Antibody side chains at the surface of a single-stranded DNA-binding protein

The target was single-stranded DNA-binding protein from the Bacteroidota/Chlorobiota group.

Target sequence: MSRSLNKVMLIGNIGKDPEVNFTPSGIPVATFSLATTEAWKDKDGHFQEKTEWHTIISWRGLAEIAQRHIHKGAKLYVEGRIQSRTFDDKDGHRRYFTEILADNIIMLDTKQRADGSPNDTHSQGNSPENQHNPIHPNNDIPF

Starting antibody Fv, numbered sequentially along each chain: VH: EVQLQQSGPELVKPGASVKISCKASGYSSRNKGINWVKQSHGKNLEWIGLINPNKGKTRYNQKFKGKATLTVDKSSRTAYMELLSLTSEDSAVYYCARSLSSGKLMDVWGAGTTVTVSS VL: DIQMTQTTSSLSASLGDRVTISCRASQDIDDSLHWYQQKPDGTVNLLIFYADFLDSGVPSRFSGSGSGTDYSLTISNLEQEDIATYFCQQTYGITGTFGGGTKLEIK

All structures and binding effects here are computed predictions, not laboratory measurements.

We began with VH Ser101→Asn, in CDR-H3, where the serine lay against the target's Phe22 and hydrogen-bonded to Glu64. Predicted binding was greatly reduced. The model could no longer place the antibody reliably. Asparagine is also polar, but it may have been too long to make the same bond in that space.

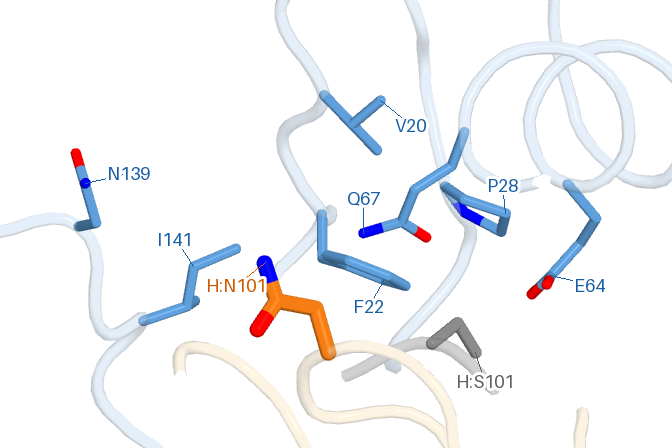
VH Ser101→Asn near the target's Phe22 and Glu64, with the old side chain gray, the new one orange and target residues blue. These views use one predicted model apiece and draw its polar contacts as dashes; some don't hold up in repeat predictions, and the text doesn't count them.

Next door came VH Leu100→Asn, at a leucine resting on the target's Glu64 and Arg68. This variant was predicted to bind worse, and its placement was uncertain. Charged residues have nonpolar stems, which leucine probably covered better than a polar amide could.

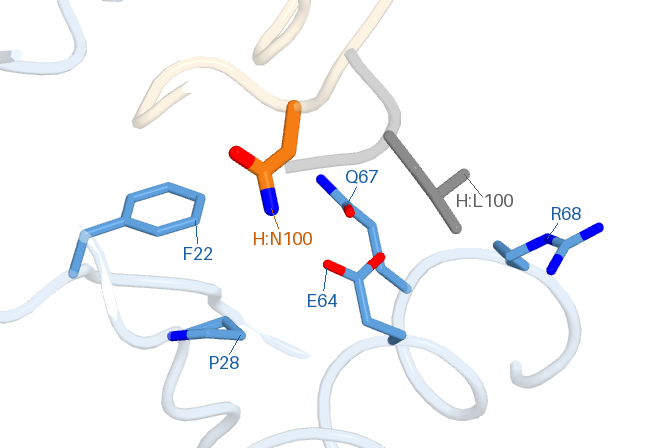
VH Leu100→Asn laid onto the earlier pose, near the target's Glu64 and Arg68.

In the same loop, VH Leu105→Asp replaced another leucine that leaned on the target's Glu64. It was predicted to impair binding severely, and no dependable complex emerged. Aspartate likely both gave up the nonpolar contact and brought like charges together.

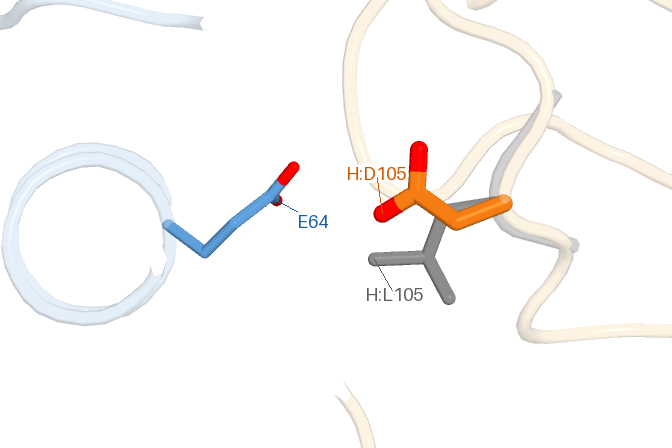
VH Leu105→Asp laid onto the earlier pose, beside the target's Glu64.

Round four tested VL Phe53→Ile in CDR-L2, where the ring covered Gly61, Leu62 and Ile65 on a target helix. The result was a far poorer predicted binder, with no settled orientation. Hydrophobicity alone was apparently insufficient: glycine leaves the helix surface open, and a flat ring may fit there better than a branched chain.

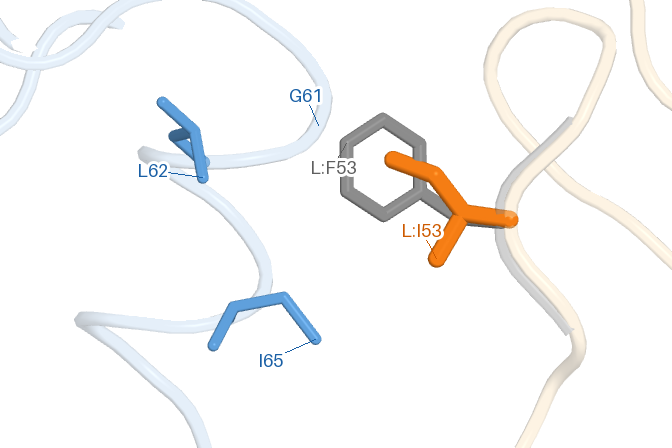
VL Phe53→Ile laid onto the earlier pose, with the target's Gly61, Leu62 and Ile65.

VH Arg59→Tyr changed a CDR-H2 residue that touched Phe143, at the target's C-terminus. Predicted binding was reduced, and the arrangement became doubtful. Arginine's positive charge may have suited that aromatic ring and the nearby acidic groups better than tyrosine did.

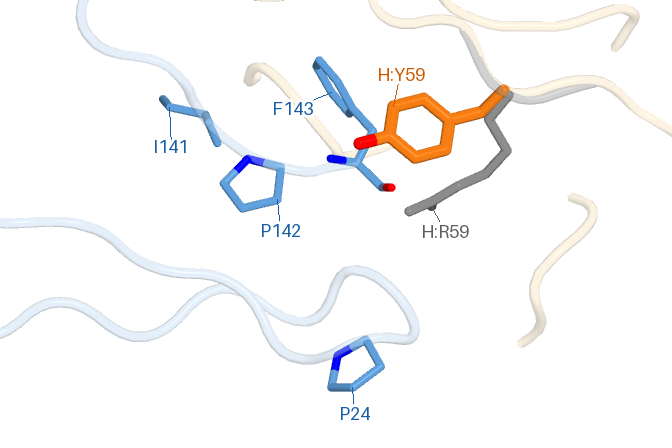
VH Arg59→Tyr laid onto the earlier pose, near the target's Pro24 and Phe143.

Also in CDR-H2, VH Lys55→Leu replaced a lysine that only grazed the target's Asp140. The antibody was predicted to bind worse, without a trustworthy binding position. So faint a contact did not readily explain the loss, although a greasy side chain may have been ill suited to this spot.

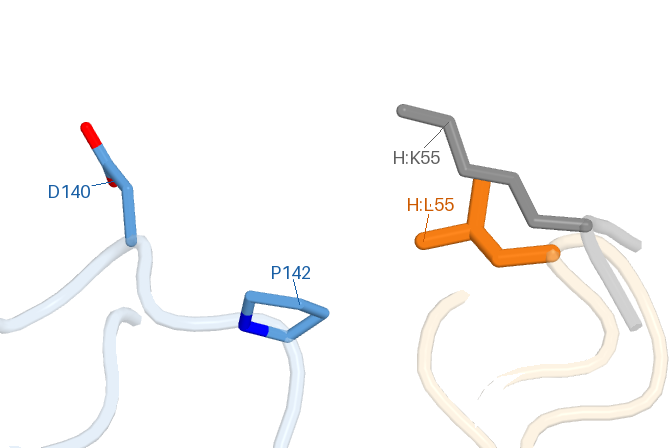
VH Lys55→Leu near the target's Asp140 and Pro142.

Round seven returned to CDR-H3 with VH Asp107→Tyr. The aspartate had no persistent contact with the target. This replacement was predicted to improve binding greatly, and it became the current lead. The antibody shifted, and the tyrosine settled against the target's Arg68. An aromatic face can pair well with arginine's flat, charged end, and removing an acid from the vicinity of Glu64 may also have helped. Later rounds inherited both the tyrosine and the rearranged contacts.

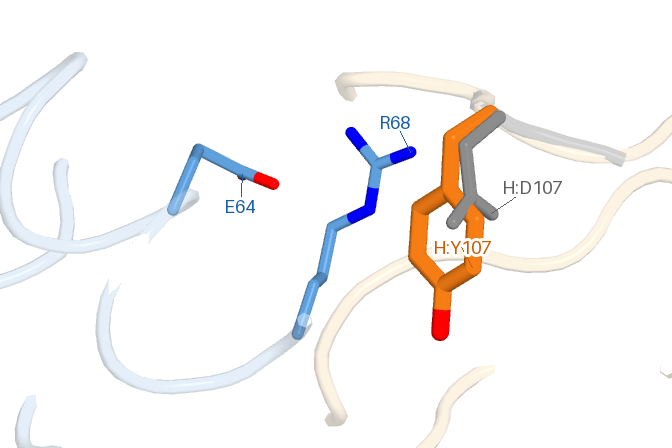
VH Asp107→Tyr near the target's Glu64 and Arg68, with the old binder laid onto the new pose.

On that background we saw VH Lys55→His, at a lysine now without any regular target partner. Predicted binding was essentially unchanged. Histidine found no partner either, so lysine itself seemed dispensable here. The earlier leucine had been tested on a different design, which limited the comparison.

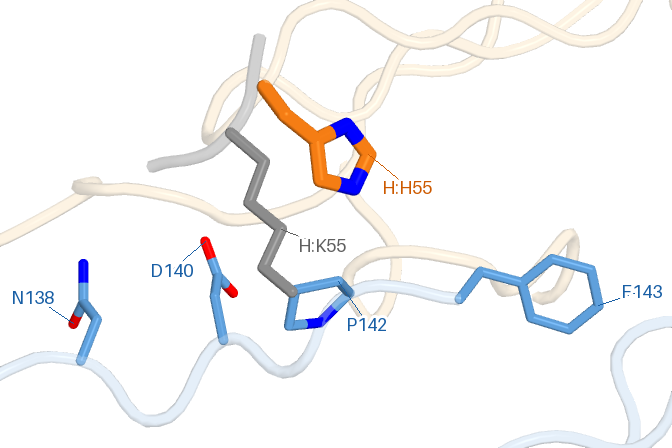
VH Lys55→His near the target's Asp140, Pro142 and Phe143.

Nearby, VH Lys57→Arg exchanged another lysine that made no lasting target contact. The variant was predicted to bind about as well as the current lead. Although the pose moved, arginine also stayed unengaged, consistent with a position contributing little. Both lysines were retained.

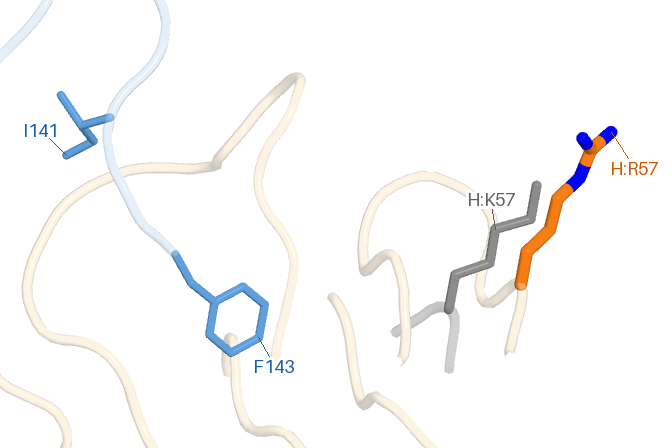
VH Lys57→Arg near the target's Ile141 and Phe143.

Round ten brought VL Tyr50→Arg in CDR-L2, where the tyrosine nestled against the target's Pro28, Arg60 and Gly61. Predicted binding was sharply reduced, and the model found no convincing way to dock the antibody. The likely costs were the missing ring and a positive charge placed beside Arg60.

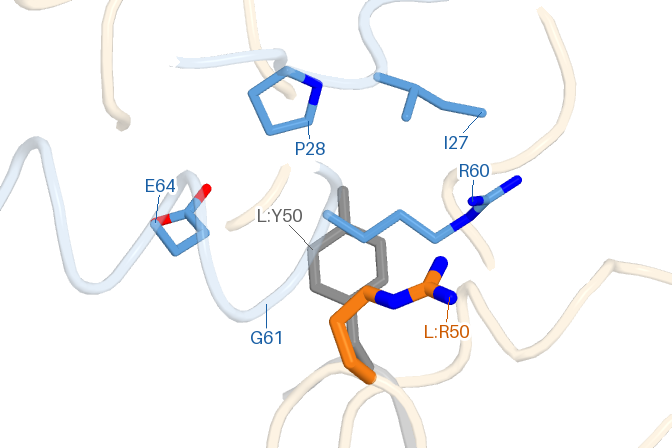
VL Tyr50→Arg laid onto the earlier pose, near the target's Pro28, Arg60 and Gly61.

Then came VH Leu100→Tyr. In the current lead, this leucine sat among the target's Phe22, Pro28, Glu64 and Gln67. The tyrosine variant was a much poorer predicted binder. In a shifted pose, the ring touched Gln67 and Arg68 but missed Phe22, Pro28 and Glu64, and added contact between VL Asp30 and the target's Arg60 did not compensate. Taken with the asparagine result, this suggested a site needing a nonpolar side chain of moderate size.

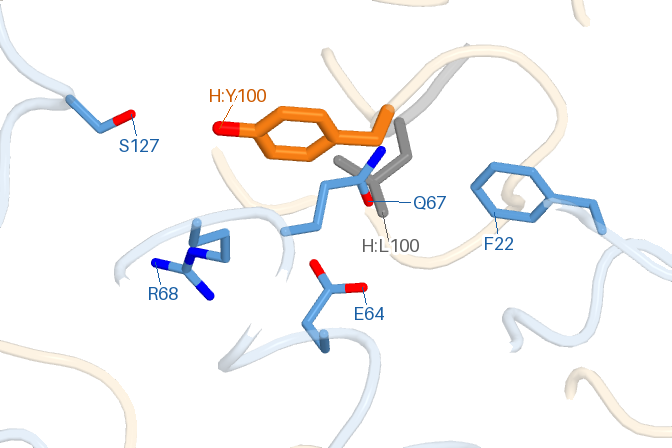
VH Leu100→Tyr near the target's Phe22, Gln67 and Arg68, with the old binder laid onto the new pose.

VL Tyr50→Trp revisited the ring lying on the target's Pro28, Arg60 and Gly61. It was predicted to impair binding. Tryptophan kept those contacts and reached Ile27, but the antibody moved. VH Arg59 lost its hydrogen bond to the backbone of the target's Pro24, while VH Lys104 and VL Tyr92 lost theirs to Ser25, although Tyr92 now packed against that serine. The larger ring seemed to gain local contact at its neighbours' expense.

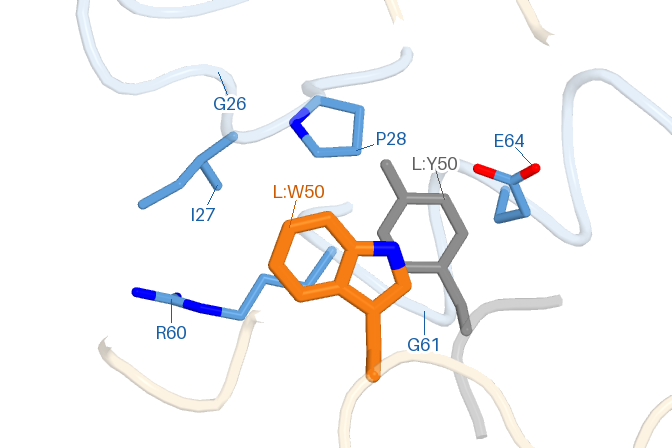
VL Tyr50→Trp with the target's Ile27, Pro28, Arg60 and Gly61.

In CDR-H1, VH Arg30→His replaced an arginine that hydrogen-bonded to the backbone of the target's Gln67 and Ile70, and both bonded to and rested on His71. Predicted binding was about the same, so the arginine stayed. Histidine held none of these contacts, suggesting they were worth little, perhaps because water could satisfy the same polar groups.

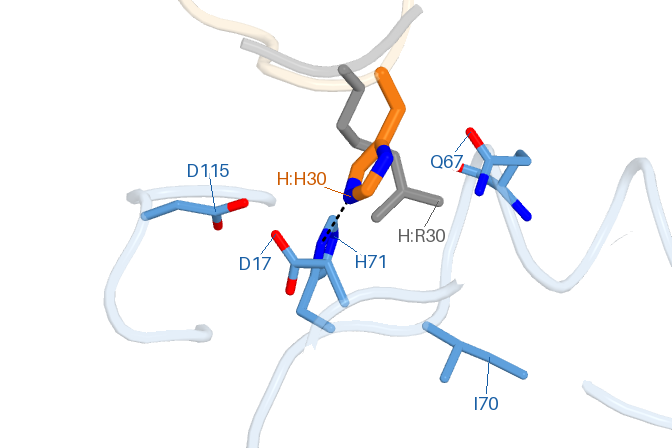
VH Arg30→His near the target's Gln67, Ile70 and His71, with the old binder laid onto the new pose.

VL Ile94→Val shortened a CDR-L3 side chain that touched the target's Ser25. It made no appreciable difference to predicted binding and was not carried forward. The pose shifted, valine lost the contact, and VH Arg59 released the backbone of the target's Pro24. Neither interaction appeared essential.

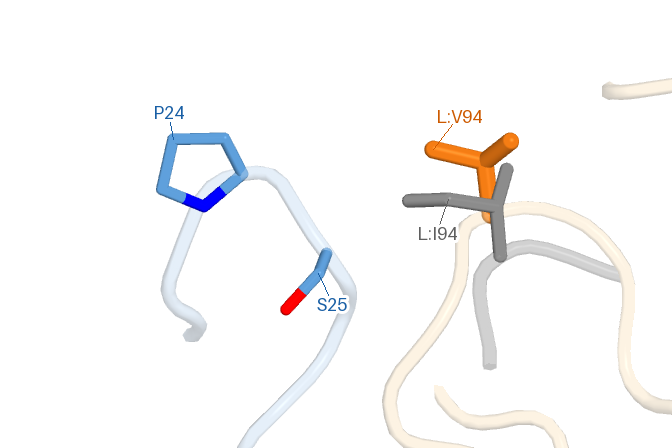
VL Ile94→Val beside the target's Pro24 and Ser25.

Round fifteen was VH Tyr107→Gln, at the ring lying against the target's Arg68. This version was predicted to bind far worse, and its position on the target was unresolved. Glutamine, like tyrosine, lacks the original aspartate's charge, so the earlier gain probably depended on the ring rather than merely on removing an acid.

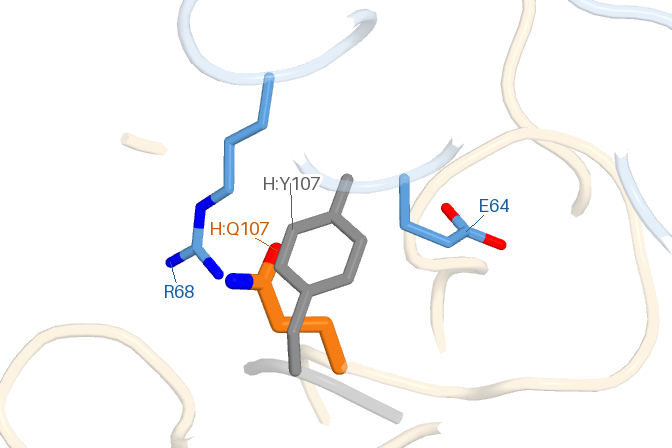
VH Tyr107→Gln near the target's Glu64 and Arg68.

VL Tyr92→Glu altered a CDR-L3 residue that packed against the target's Ile27 and made a backbone hydrogen bond with Ser25. Predicted binding was improved, making this the current lead. Glutamate kept the backbone bond and traded the Ile27 contact for a salt bridge to Arg60. That target arginine also gained a hydrogen bond from VL Ser32 and packing from VL Asp30. Surrounding it with complementary groups plausibly outweighed the lost ring.

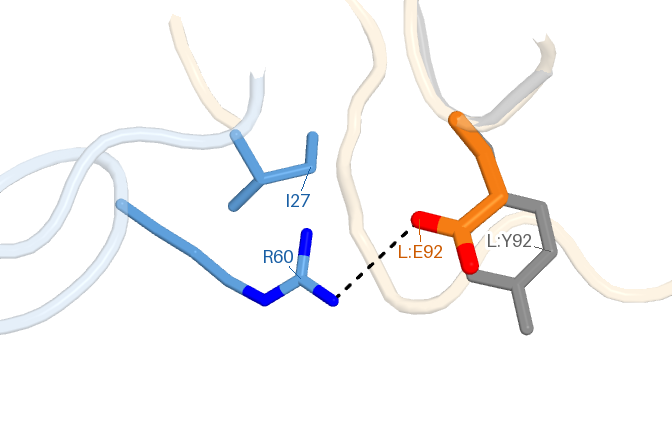
VL Tyr92→Glu near the target's Ile27 and Arg60, with the old binder laid onto the new pose.

VH Arg30→Lys then replaced an arginine that, in this design, formed a salt bridge with the target's Asp17 and hydrogen-bonded to the backbone of Ile70. Predicted binding was effectively unchanged, and the replacement was not kept. The pose shifted and lysine made no stable contact. As with histidine, the arginine's interactions appeared expendable.

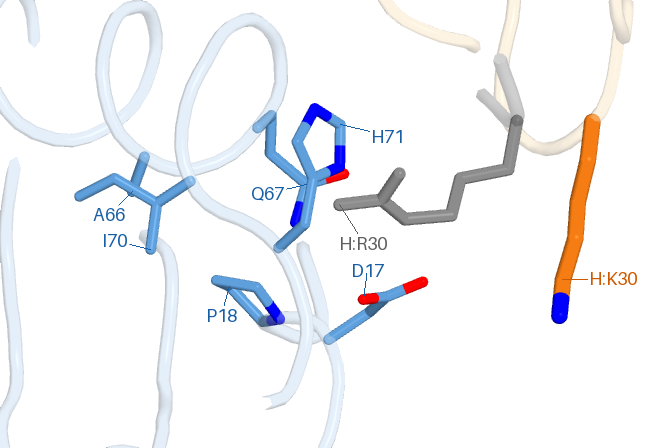
VH Arg30→Lys near the target's Asp17, Ile70 and His71.

The best design overall carried VH Asp107→Tyr + VL Tyr92→Glu. It had a confidently modelled interface and was predicted to bind far better than the starting antibody.

Final sequences: VH: EVQLQQSGPELVKPGASVKISCKASGYSSRNKGINWVKQSHGKNLEWIGLINPNKGKTRYNQKFKGKATLTVDKSSRTAYMELLSLTSEDSAVYYCARSLSSGKLMYVWGAGTTVTVSS VL: DIQMTQTTSSLSASLGDRVTISCRASQDIDDSLHWYQQKPDGTVNLLIFYADFLDSGVPSRFSGSGSGTDYSLTISNLEQEDIATYFCQQTEGITGTFGGGTKLEIK

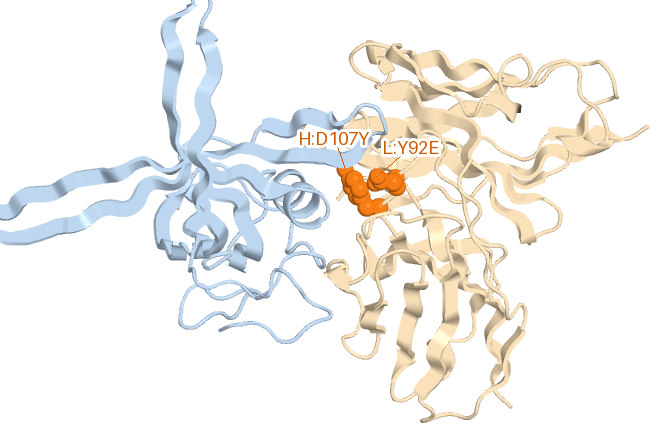
The final complex, with the target pale blue, the binder pale orange and side chains that differ from the start as orange spheres.

So what did this target want? The predictions favored close-fitting cover for its helix from Gly61 to Arg68 and the neighbouring Phe22 and Pro28. That meant leucines at VH 100 and 105, a small serine at VH 101, tyrosine at VL 50 and phenylalanine at VL 53. They also favored partners for the target's arginines: an aromatic ring at VH 107 for Arg68, and an acid at VL 92 for Arg60. VL Asp55 and Asp30, respectively, formed salt bridges with those arginines, though neither was varied.

The predictions argued against like charges near the target's Glu64 or Arg60, polar substitutes for the packing side chains, and extra bulk at VH 100, VH 101 or VL 50. On the starting design, they also disfavored tyrosine at VH 59 and leucine at VH 55. Milder replacements at VH 30, 55 and 57 and VL 94 were tolerated but brought no predicted gain.